Designing a minibinder for Cupin from Rhodoblastus sphagnicola

Target sequence: MGSAADRIKDIGPQPQSFDIERATKENSNYRSVAWSGRYLQVTLMSIPVGGDIGLEAHPETDQFLRLDAGSGRVQMGAGKDQLTFEKDVSDGWCVLVPAGTWHNITNTGATPMQVYTIYAPAHHAPDKVQATAAGAEADKDDEPAAWSVQPKHAPDQHG

Starting binder sequence: DEFDLSEDEVLAILSDSETIEKLFSRFKAKIKEAEKNGVNADAIYQLFEALKKQASKKNFKQSRIYLRSLLRELRELEEEEKKKKKKKKR

Structure prediction before any mutation:
């Protein structure tokens, strides 16, 4: 049983190592930022049945995502109305999102979709914990660390 | 098969919120009977709520994804119920 006390605490930019597969599978938060460095940031996500990561684009951030449990449907494209890349994904699959690409991953299974992500550069506040998607959408204090490379355009979309 | 909807049926369901509620009502008795036989239907309820939410926003791409997931889960619920009925008779 995962709790806030058992989550990976973000000690970036200090050196760190942890069992990311176990941390990802045990994470119960919609998003938990696990490490925030100068050039990349690691987050863990748990997407409930009936949920998704949220349609968005990051103008100046590449994103890597990996599923360690569950199944999903990835959609990507040049615009909100142009999601021409679609593919089913499951345990062990990765998703590579170029900067500026609209993307979403929807949980298509009957159990939570467990994902870890890498943003380059960082997108979220260090050590941020967002228990639910609604909380993440409402969160106004989610800015990257001062020690991270900053995107030139402030993101307005959730991720 | 009541779980195998044509593309036209999918579009009709996604274009009208009243049709989504009729879909739920059509399966409600099957869901309740499966729960009485020990089948967990939590995912099905979550998928119905997700479908209703996205359809009310006219987000038809997301609605289609949830509808297909929902129909798959409803078929699996019926299959699991059949297995539990066979075990009770043994």
């Amino acid at each position: 049983m995962g709790s806030a006390a058992d989550r990976i605490k973000d000690i970036g930019p200090q050196p760190q190592s942890f069992d990311i597969e176990r941390a990802t599978k045990e994470n119960s938060n919609y998003r938990s930022v696990a490490w925030s460095g100068r050039y990349l940031q690691v987050t863990l996500m748990s997407i409930p049945v009936g949920g998704d990561i949220g349609l968005e684009a990051h103008p100046e951030t590449d994103q890597f995502l990996r599923l360690d449990a569950g199944s999903g449907r990835v959609q990507m494209g040049a615009g909100k109305d142009q999601l021409t890349f679609e593919k089913d994904v499951s345990d062990g699959w990765c998703v590579l999102v170029p900067a500026g690409t609209w993307h979403n991953i929807t949980n298509t299974g009957a159990t939570p979709m467990q994902v870890y992500t890498i943003y380059a550069p960082a997108h979220h506040a260090p050590d941020k914990v967002q228990a639910t998607a609604a909380g993440a959408e409402a969160d106004k204090d989610d800015e990257p660390a001062a020690w991270s490379v900053q995107p030139k355009h402030a993101p307005d979309q959730h991720g | 098969d009541e779980f195998d909807l044509s593309e036209d049926e999918v579009l009709a369901i996604l274009s009208d919120s009243e049709t989504i509620e009729k879909l739920f009502s059509r399966f409600k008795a099957k869901i309740k009977e499966a729960e009485k036989n020990g089948v967990n239907a939590d995912a099905i309820y979550q998928l119905f709520e997700a479908l209703k939410k996205q359809a009310s926003k006219k987000n038809f791409k997301q609605s289609r994804i949830y509808l297909r997931s929902l129909l798959r889960e409803l078929r699996e619920l019926e299959e699991e119920e059949k297995k539990k009925k066979k075990k009770k008779k043994r």

All structures and binding outcomes here are computational estimates, and none has been measured.

1. If we introduce Leu47→Ile and Leu70→Gly into the starting binder, should we expect it to improve? Result: No, expect no meaningful change. On binder helix 3, Ile47 rests against target Val49 as leucine does, and position 70 has no stable contact either way. Elsewhere, binder Arg64 gains a salt bridge to target Glu86 and binder Ile65 reaches target Gln75, without evident benefit. The starting binder remains the parent sequence, the best design so far and the basis for the next trial.

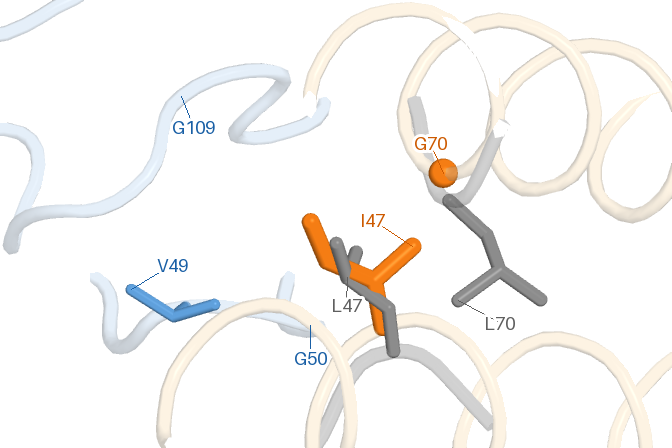
Leu47→Ile and Leu70→Gly with target Val49, Gly50 and Gly109; old side chains are gray, new ones orange and target residues blue. Each close-up shows one of several predicted models, with close polar atoms joined by dashes; some don't hold up in repeat predictions, and the text doesn't count them.

2. Is the variant with Ile20→Leu, Val39→Ala, Leu47→Ile and Glu79→Lys going to bind the target worse? Result: No, it is predicted to bind better. Ile47 keeps the hydrophobic contact with target Val49, and the other three positions make no lasting contact before or after. The contacts do not explain the gain, and no single replacement can take the credit. All four enter the parent sequence.

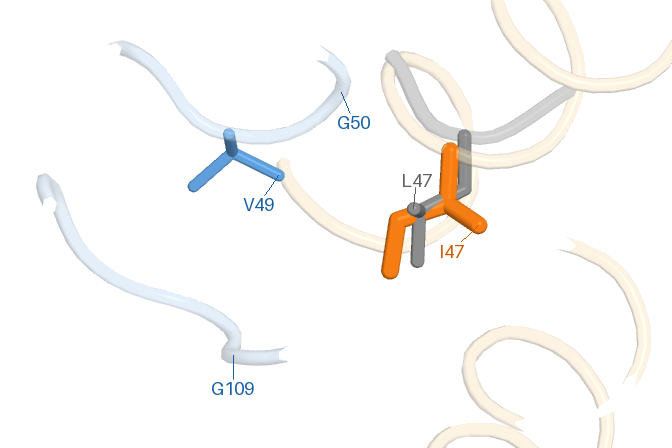
Leu47→Ile with target Val49, Gly50 and Gly109.

3. Do Gln62→Asn, Tyr66→Asn, Arg68→Tyr and Ser69→Tyr hurt binding? Result: Yes, predicted binding falls sharply. In the parent sequence, these helix 4 residues make a polar network: Gln62 hydrogen-bonds to target Thr106, Tyr66 to the backbone of target Gly50 and Gly51, and Ser69 to the backbone of target Thr108, while Arg68 pairs with target Asp88. The variant has no reliable placement on the target. Shorter side chains at 62 and 66 may fall short of their partners, and a ring at 69 may crowd the site. The replacements are dropped.

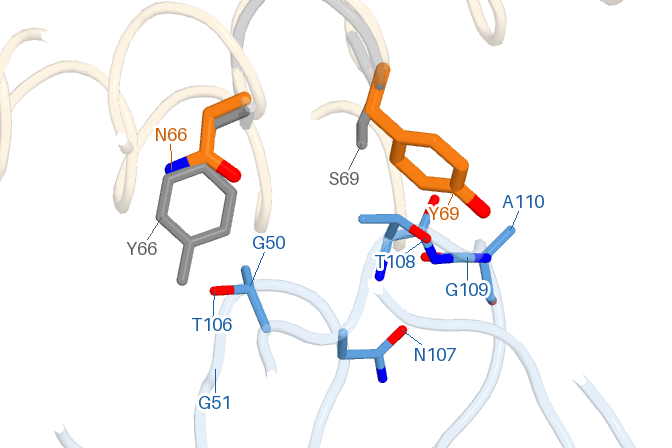
Tyr66→Asn and Ser69→Tyr, overlaid on the parent pose, with target Gly50, Gly51, Thr106 and Thr108.

4. What happens to binding with Ala43→Gly and Ser69→Asn? Result: It likely goes down a long way. Binder Ala43 normally sits against target Ala110, and binder Ser69 both touches and hydrogen-bonds to target Thr108. With the replacements, the binding position becomes uncertain. Glycine removes a methyl contact and can loosen a helix, while asparagine may be too large for serine's place. Neither is kept.

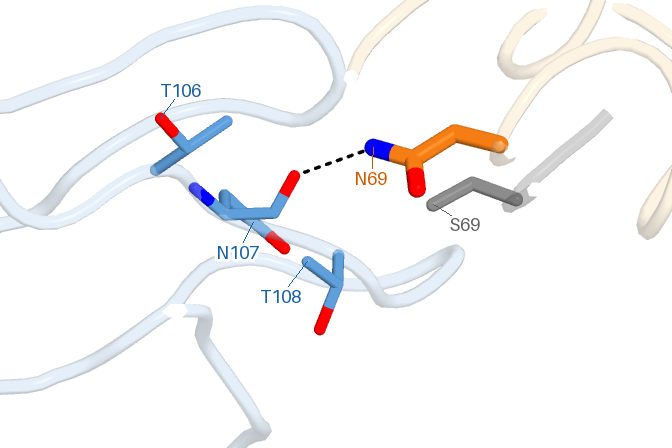
Ser69→Asn with target Thr106, Asn107 and Thr108.

5. Should Lys61→Ile with Arg68→Phe be considered a gain-of-binding variant? Result: No, the predicted effect is neutral. Binder position 61 only grazes target Gln75 with either side chain. Phe68 gives up the salt bridge to target Asp88 but also removes a positive charge near target Arg73, so the two effects may cancel. Binder Ser69 also loses its hydrogen bond to target Thr108. The parent sequence stands.

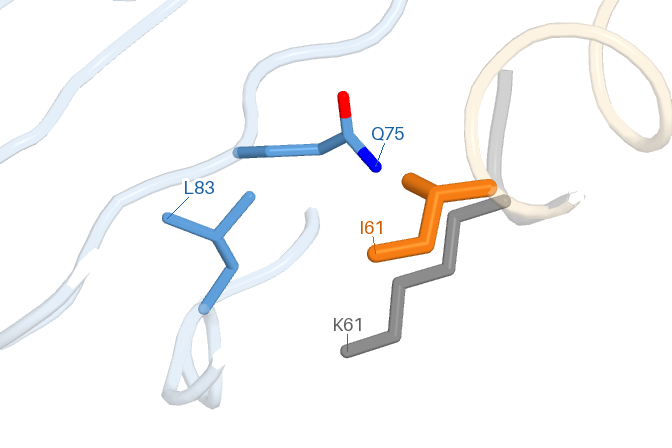
Lys61→Ile with target Gln75 and Leu83.

6. Does binding rise after Ser69→His and Arg72→Met? Result: No, it is predicted to fall steeply. Both original binder residues hydrogen-bond to the backbone of target Thr108, and the variant finds no convincing pose. Methionine's side chain cannot donate that bond, and histidine is much bulkier than serine, so the hold on this loop probably suffers. The pair is discarded.

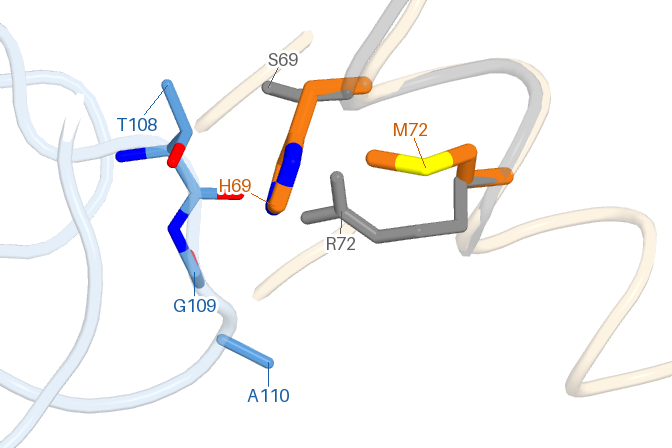
Ser69→His and Arg72→Met, overlaid on the parent pose, with target Thr108, Gly109 and Ala110.

7. If we introduce Ala43→Val, Gln46→Asn, Arg72→Met and Glu73→Pro, should we expect improvement? Result: No, expect a large decline. In the parent sequence, Ala43 meets target Ala110, Gln46 lies against target Val49, Arg72 bonds to target Thr108, and Glu73 brushes target Ala110. The variant cannot be placed with confidence. Proline may disrupt helix 4, but any of the four could contribute, and none is retained.

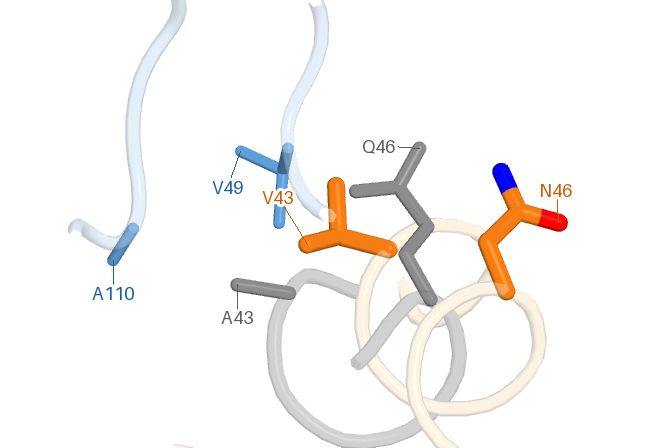
Ala43→Val and Gln46→Asn, overlaid on the parent pose, with target Val49 and Ala110.

8. Is the variant with Ala50→Ser and Ser69→Asp going to bind worse? Result: Yes, much worse in the prediction. Binder Ala50 ordinarily nestles against target Gly50, and binder Ser69 against target Thr108. No dependable pose remains. Serine adds polarity to a close contact, and aspartate puts a charge beside the target backbone while lacking serine's hydrogen-bond donor; either could be costly. The parent sequence is unchanged.

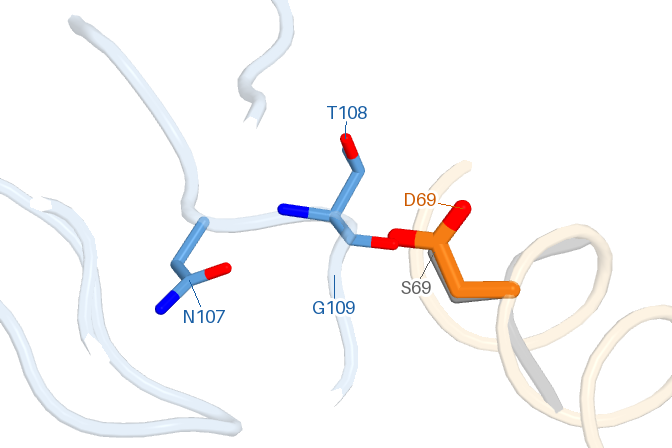
Ser69→Asp, overlaid on the parent pose, with target Asn107, Thr108 and Gly109.

9. Do Ala43→Leu and Lys61→Met hurt binding? Result: Yes, modelled binding suffers badly. Binder Ala43 fits against target Ala110, whereas binder Lys61 only skims target Gln75 and Leu83. The variant's pose is unresolved. Since position 61 accepts a hydrophobic residue in trial 5, crowding by Leu43 is the likelier cause, though it is not tested alone. Both are set aside.

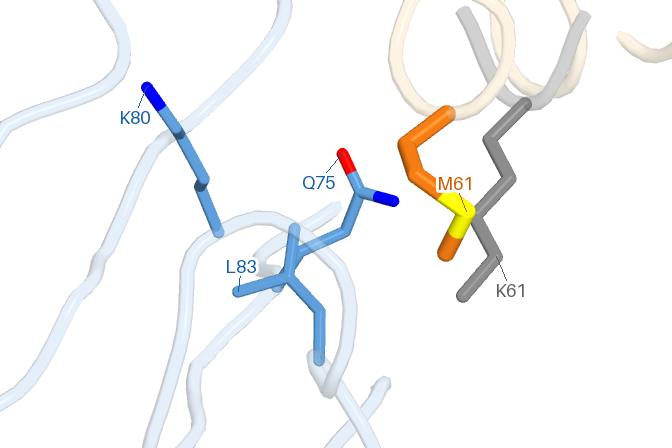
Lys61→Met with target Gln75, Lys80 and Leu83.

10. What happens to binding with Gln46→Leu and Ala50→Arg? Result: It likely drops a great deal. Binder Leu46 still leans on target Val49, binder Arg50 keeps the contact with target Gly50 and adds a hydrogen bond to its backbone, and binder Arg64 gains a salt bridge to target Glu86. These contacts do not account for the loss, and they show that added bonds need not mean a better design. Neither replacement is adopted.

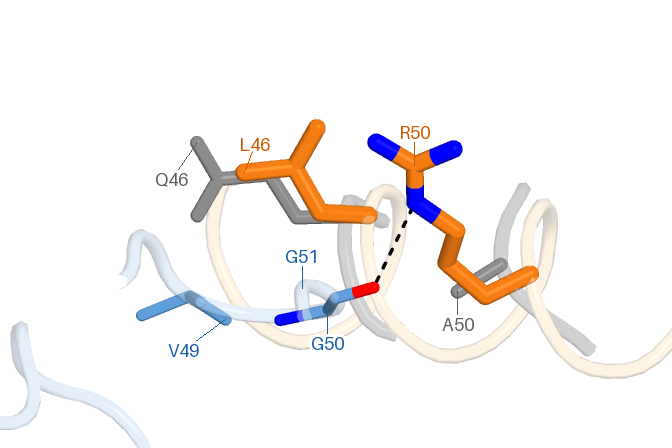
Ala50→Arg and Gln46→Leu with target Val49, Gly50 and Gly51.

11. Should Arg68→Met with Arg72→Ile be considered a gain-of-binding variant? Result: No, it is predicted to lose heavily. Neither new side chain can supply the old polar links, from binder Arg68 to target Asp88 and from binder Arg72 to target Thr108, and no trustworthy pose emerges. Trial 5 tolerates losing Arg68, so suspicion falls mainly on position 72. Both arginines stay.

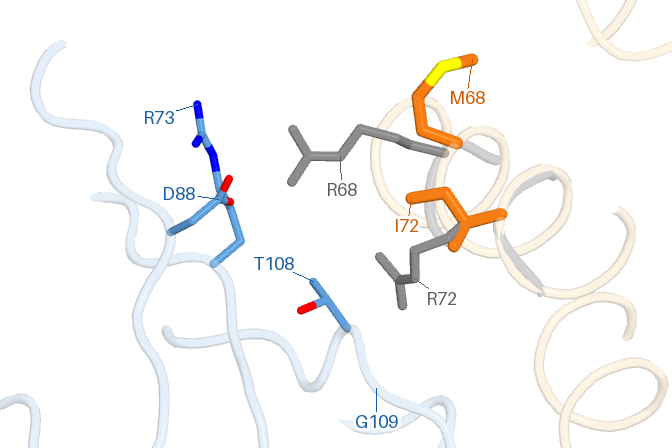
Arg72→Ile and Arg68→Met, overlaid on the parent pose, with target Arg73, Asp88, Thr108 and Gly109.

12. Does binding rise after Ile65→Leu and Arg72→Tyr? Result: No, computed binding falls far below that of the parent sequence. Binder Ile65 lies across the target's strand residues Arg73, Gln75 and Thr106, and binder Arg72 reaches the backbone of target Thr108. The variant has no well-defined position. Leucine's different branching may fit the strands poorly, or tyrosine may be unable to stand in for flexible arginine. Neither goes forward.

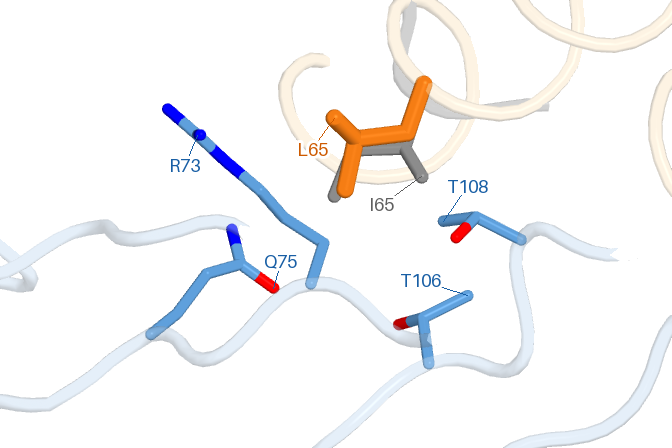
Ile65→Leu, overlaid on the parent pose, with target Arg73, Gln75, Thr106 and Thr108.

13. If we introduce Ala50→Gly and Arg72→Leu, should we expect improvement? Result: No, expect a marked decline. The binder moves to a different pose. Its Leu72 now meets target Ile11 and Gln14, with a backbone hydrogen bond to the latter, and its Gly50 just brushes target Ala146. Losing the old contacts with target Gly50 and Thr108 plausibly frees it from the original site. The parent sequence is retained.

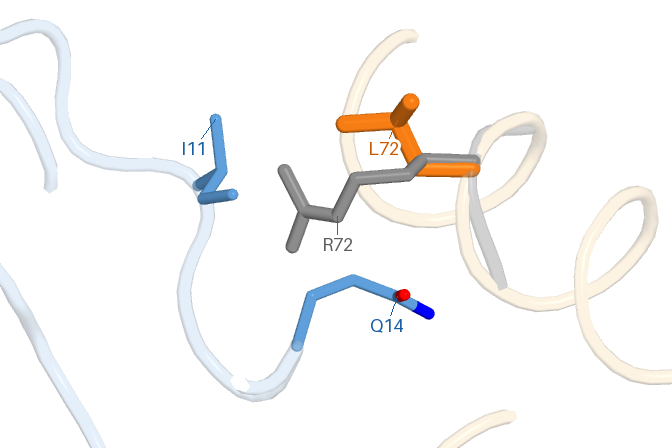
Arg72→Leu, with the parent binder overlaid on the variant's pose, beside target Ile11 and Gln14.

14. Is the variant with Lys57→Leu and Lys61→Asn going to bind worse? Result: No, it is expected to bind better. Binder Lys61 hardly reaches target Gln75, but Asn61 hydrogen-bonds to it, as one amide readily does with another. Binder Arg64 gains the salt bridge to target Glu86, while binder Ser69 loses its bond to target Thr108. Position 57 makes no steady contact. Asn61 is a plausible source of the gain, though Leu57 may contribute, and both join the parent sequence.

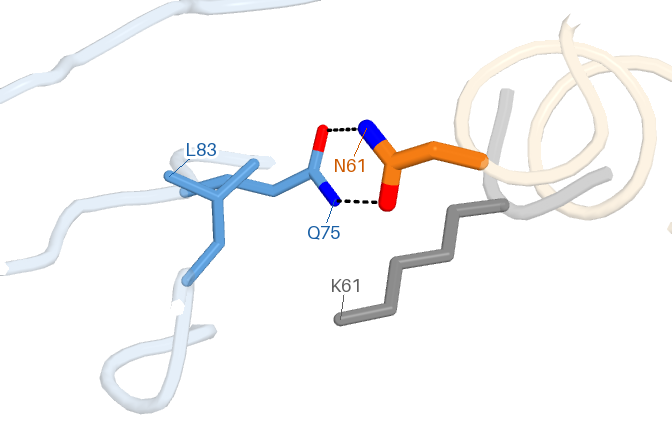
Lys61→Asn with target Gln75 and Leu83.

15. Do Ala43→Met, Gln46→Tyr, Ile47→Ser and Arg64→His hurt binding? Result: Yes, the predicted damage is severe. The first three alter helix 3 where it meets target Ala110 and Val49, and the fourth removes the arginine paired with target Glu86. No credible pose is found. Extra bulk at 43 and 46, lost hydrophobic surface at 47 and lost charge at 64 are all possible causes. None is carried forward.

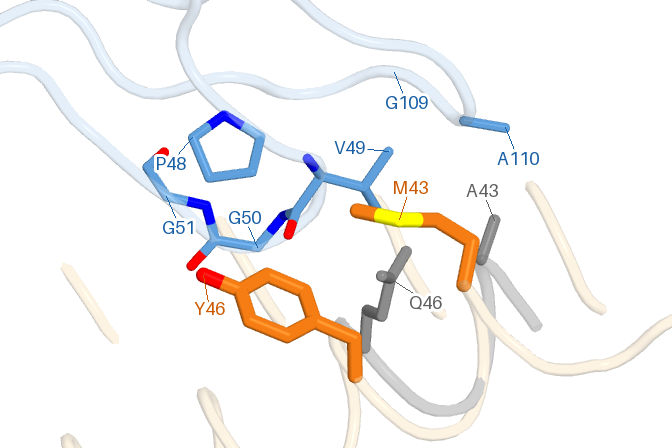
Gln46→Tyr and Ala43→Met, overlaid on the parent pose, with target Val49, Gly50 and Ala110.

16. What happens to binding with Phe3→Tyr and Glu73→Asn? Result: It likely goes up. Binder Glu73 makes only glancing contact with target Ala110, whereas Asn73 hydrogen-bonds to the backbone of target Thr108, and binder Ser69 recovers its own bond there. Unlike glutamate, asparagine can donate to a backbone carbonyl, which may explain the gain. Position 3 has no steady contact, but its effect is not tested separately. Both replacements are kept.

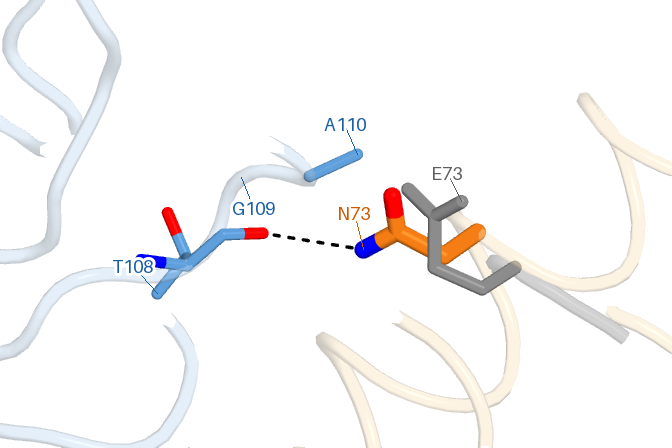
Glu73→Asn with target Thr108, Gly109 and Ala110.

The design from trial 16 is the best overall, with a confidently modelled interface and far better predicted binding than the starting binder. It carries Phe3→Tyr, Ile20→Leu, Val39→Ala, Leu47→Ile, Lys57→Leu, Lys61→Asn, Glu73→Asn and Glu79→Lys.

Final binder sequence: DEYDLSEDEVLAILSDSETLEKLFSRFKAKIKEAEKNGANADAIYQIFEALKKQASLKNFNQSRIYLRSLLRNLRELEKEEKKKKKKKKR

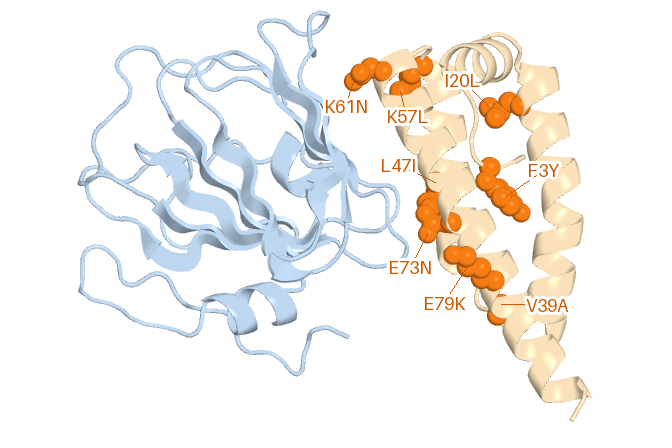
The whole final complex, with the target pale blue, the binder pale orange and side chains that differ from the start as orange spheres.

The predictions favor a binder whose helix 3 fits closely against the target's loops: alanine at 43 and 50 facing target Ala110 and Gly50, with Gln46 and isoleucine or leucine at 47 against target Val49. On helix 4, they favor Ile65 across the target's strands and Tyr66 against target Gly50 and Thr106. Polar partners surround these: Asn61 for target Gln75, Gln62 for target Thr106, Arg64 for target Glu86, and Ser69 and Asn73 for the backbone of target Thr108.

They disfavor replacing either alanine, enlarging Ser69, or putting a hydrophobic or aromatic residue in place of Arg72, even though that arginine's bond is not among the final contacts. Every variant with such a change is predicted to bind far worse, but each carries other replacements too, so these preferences remain inferences.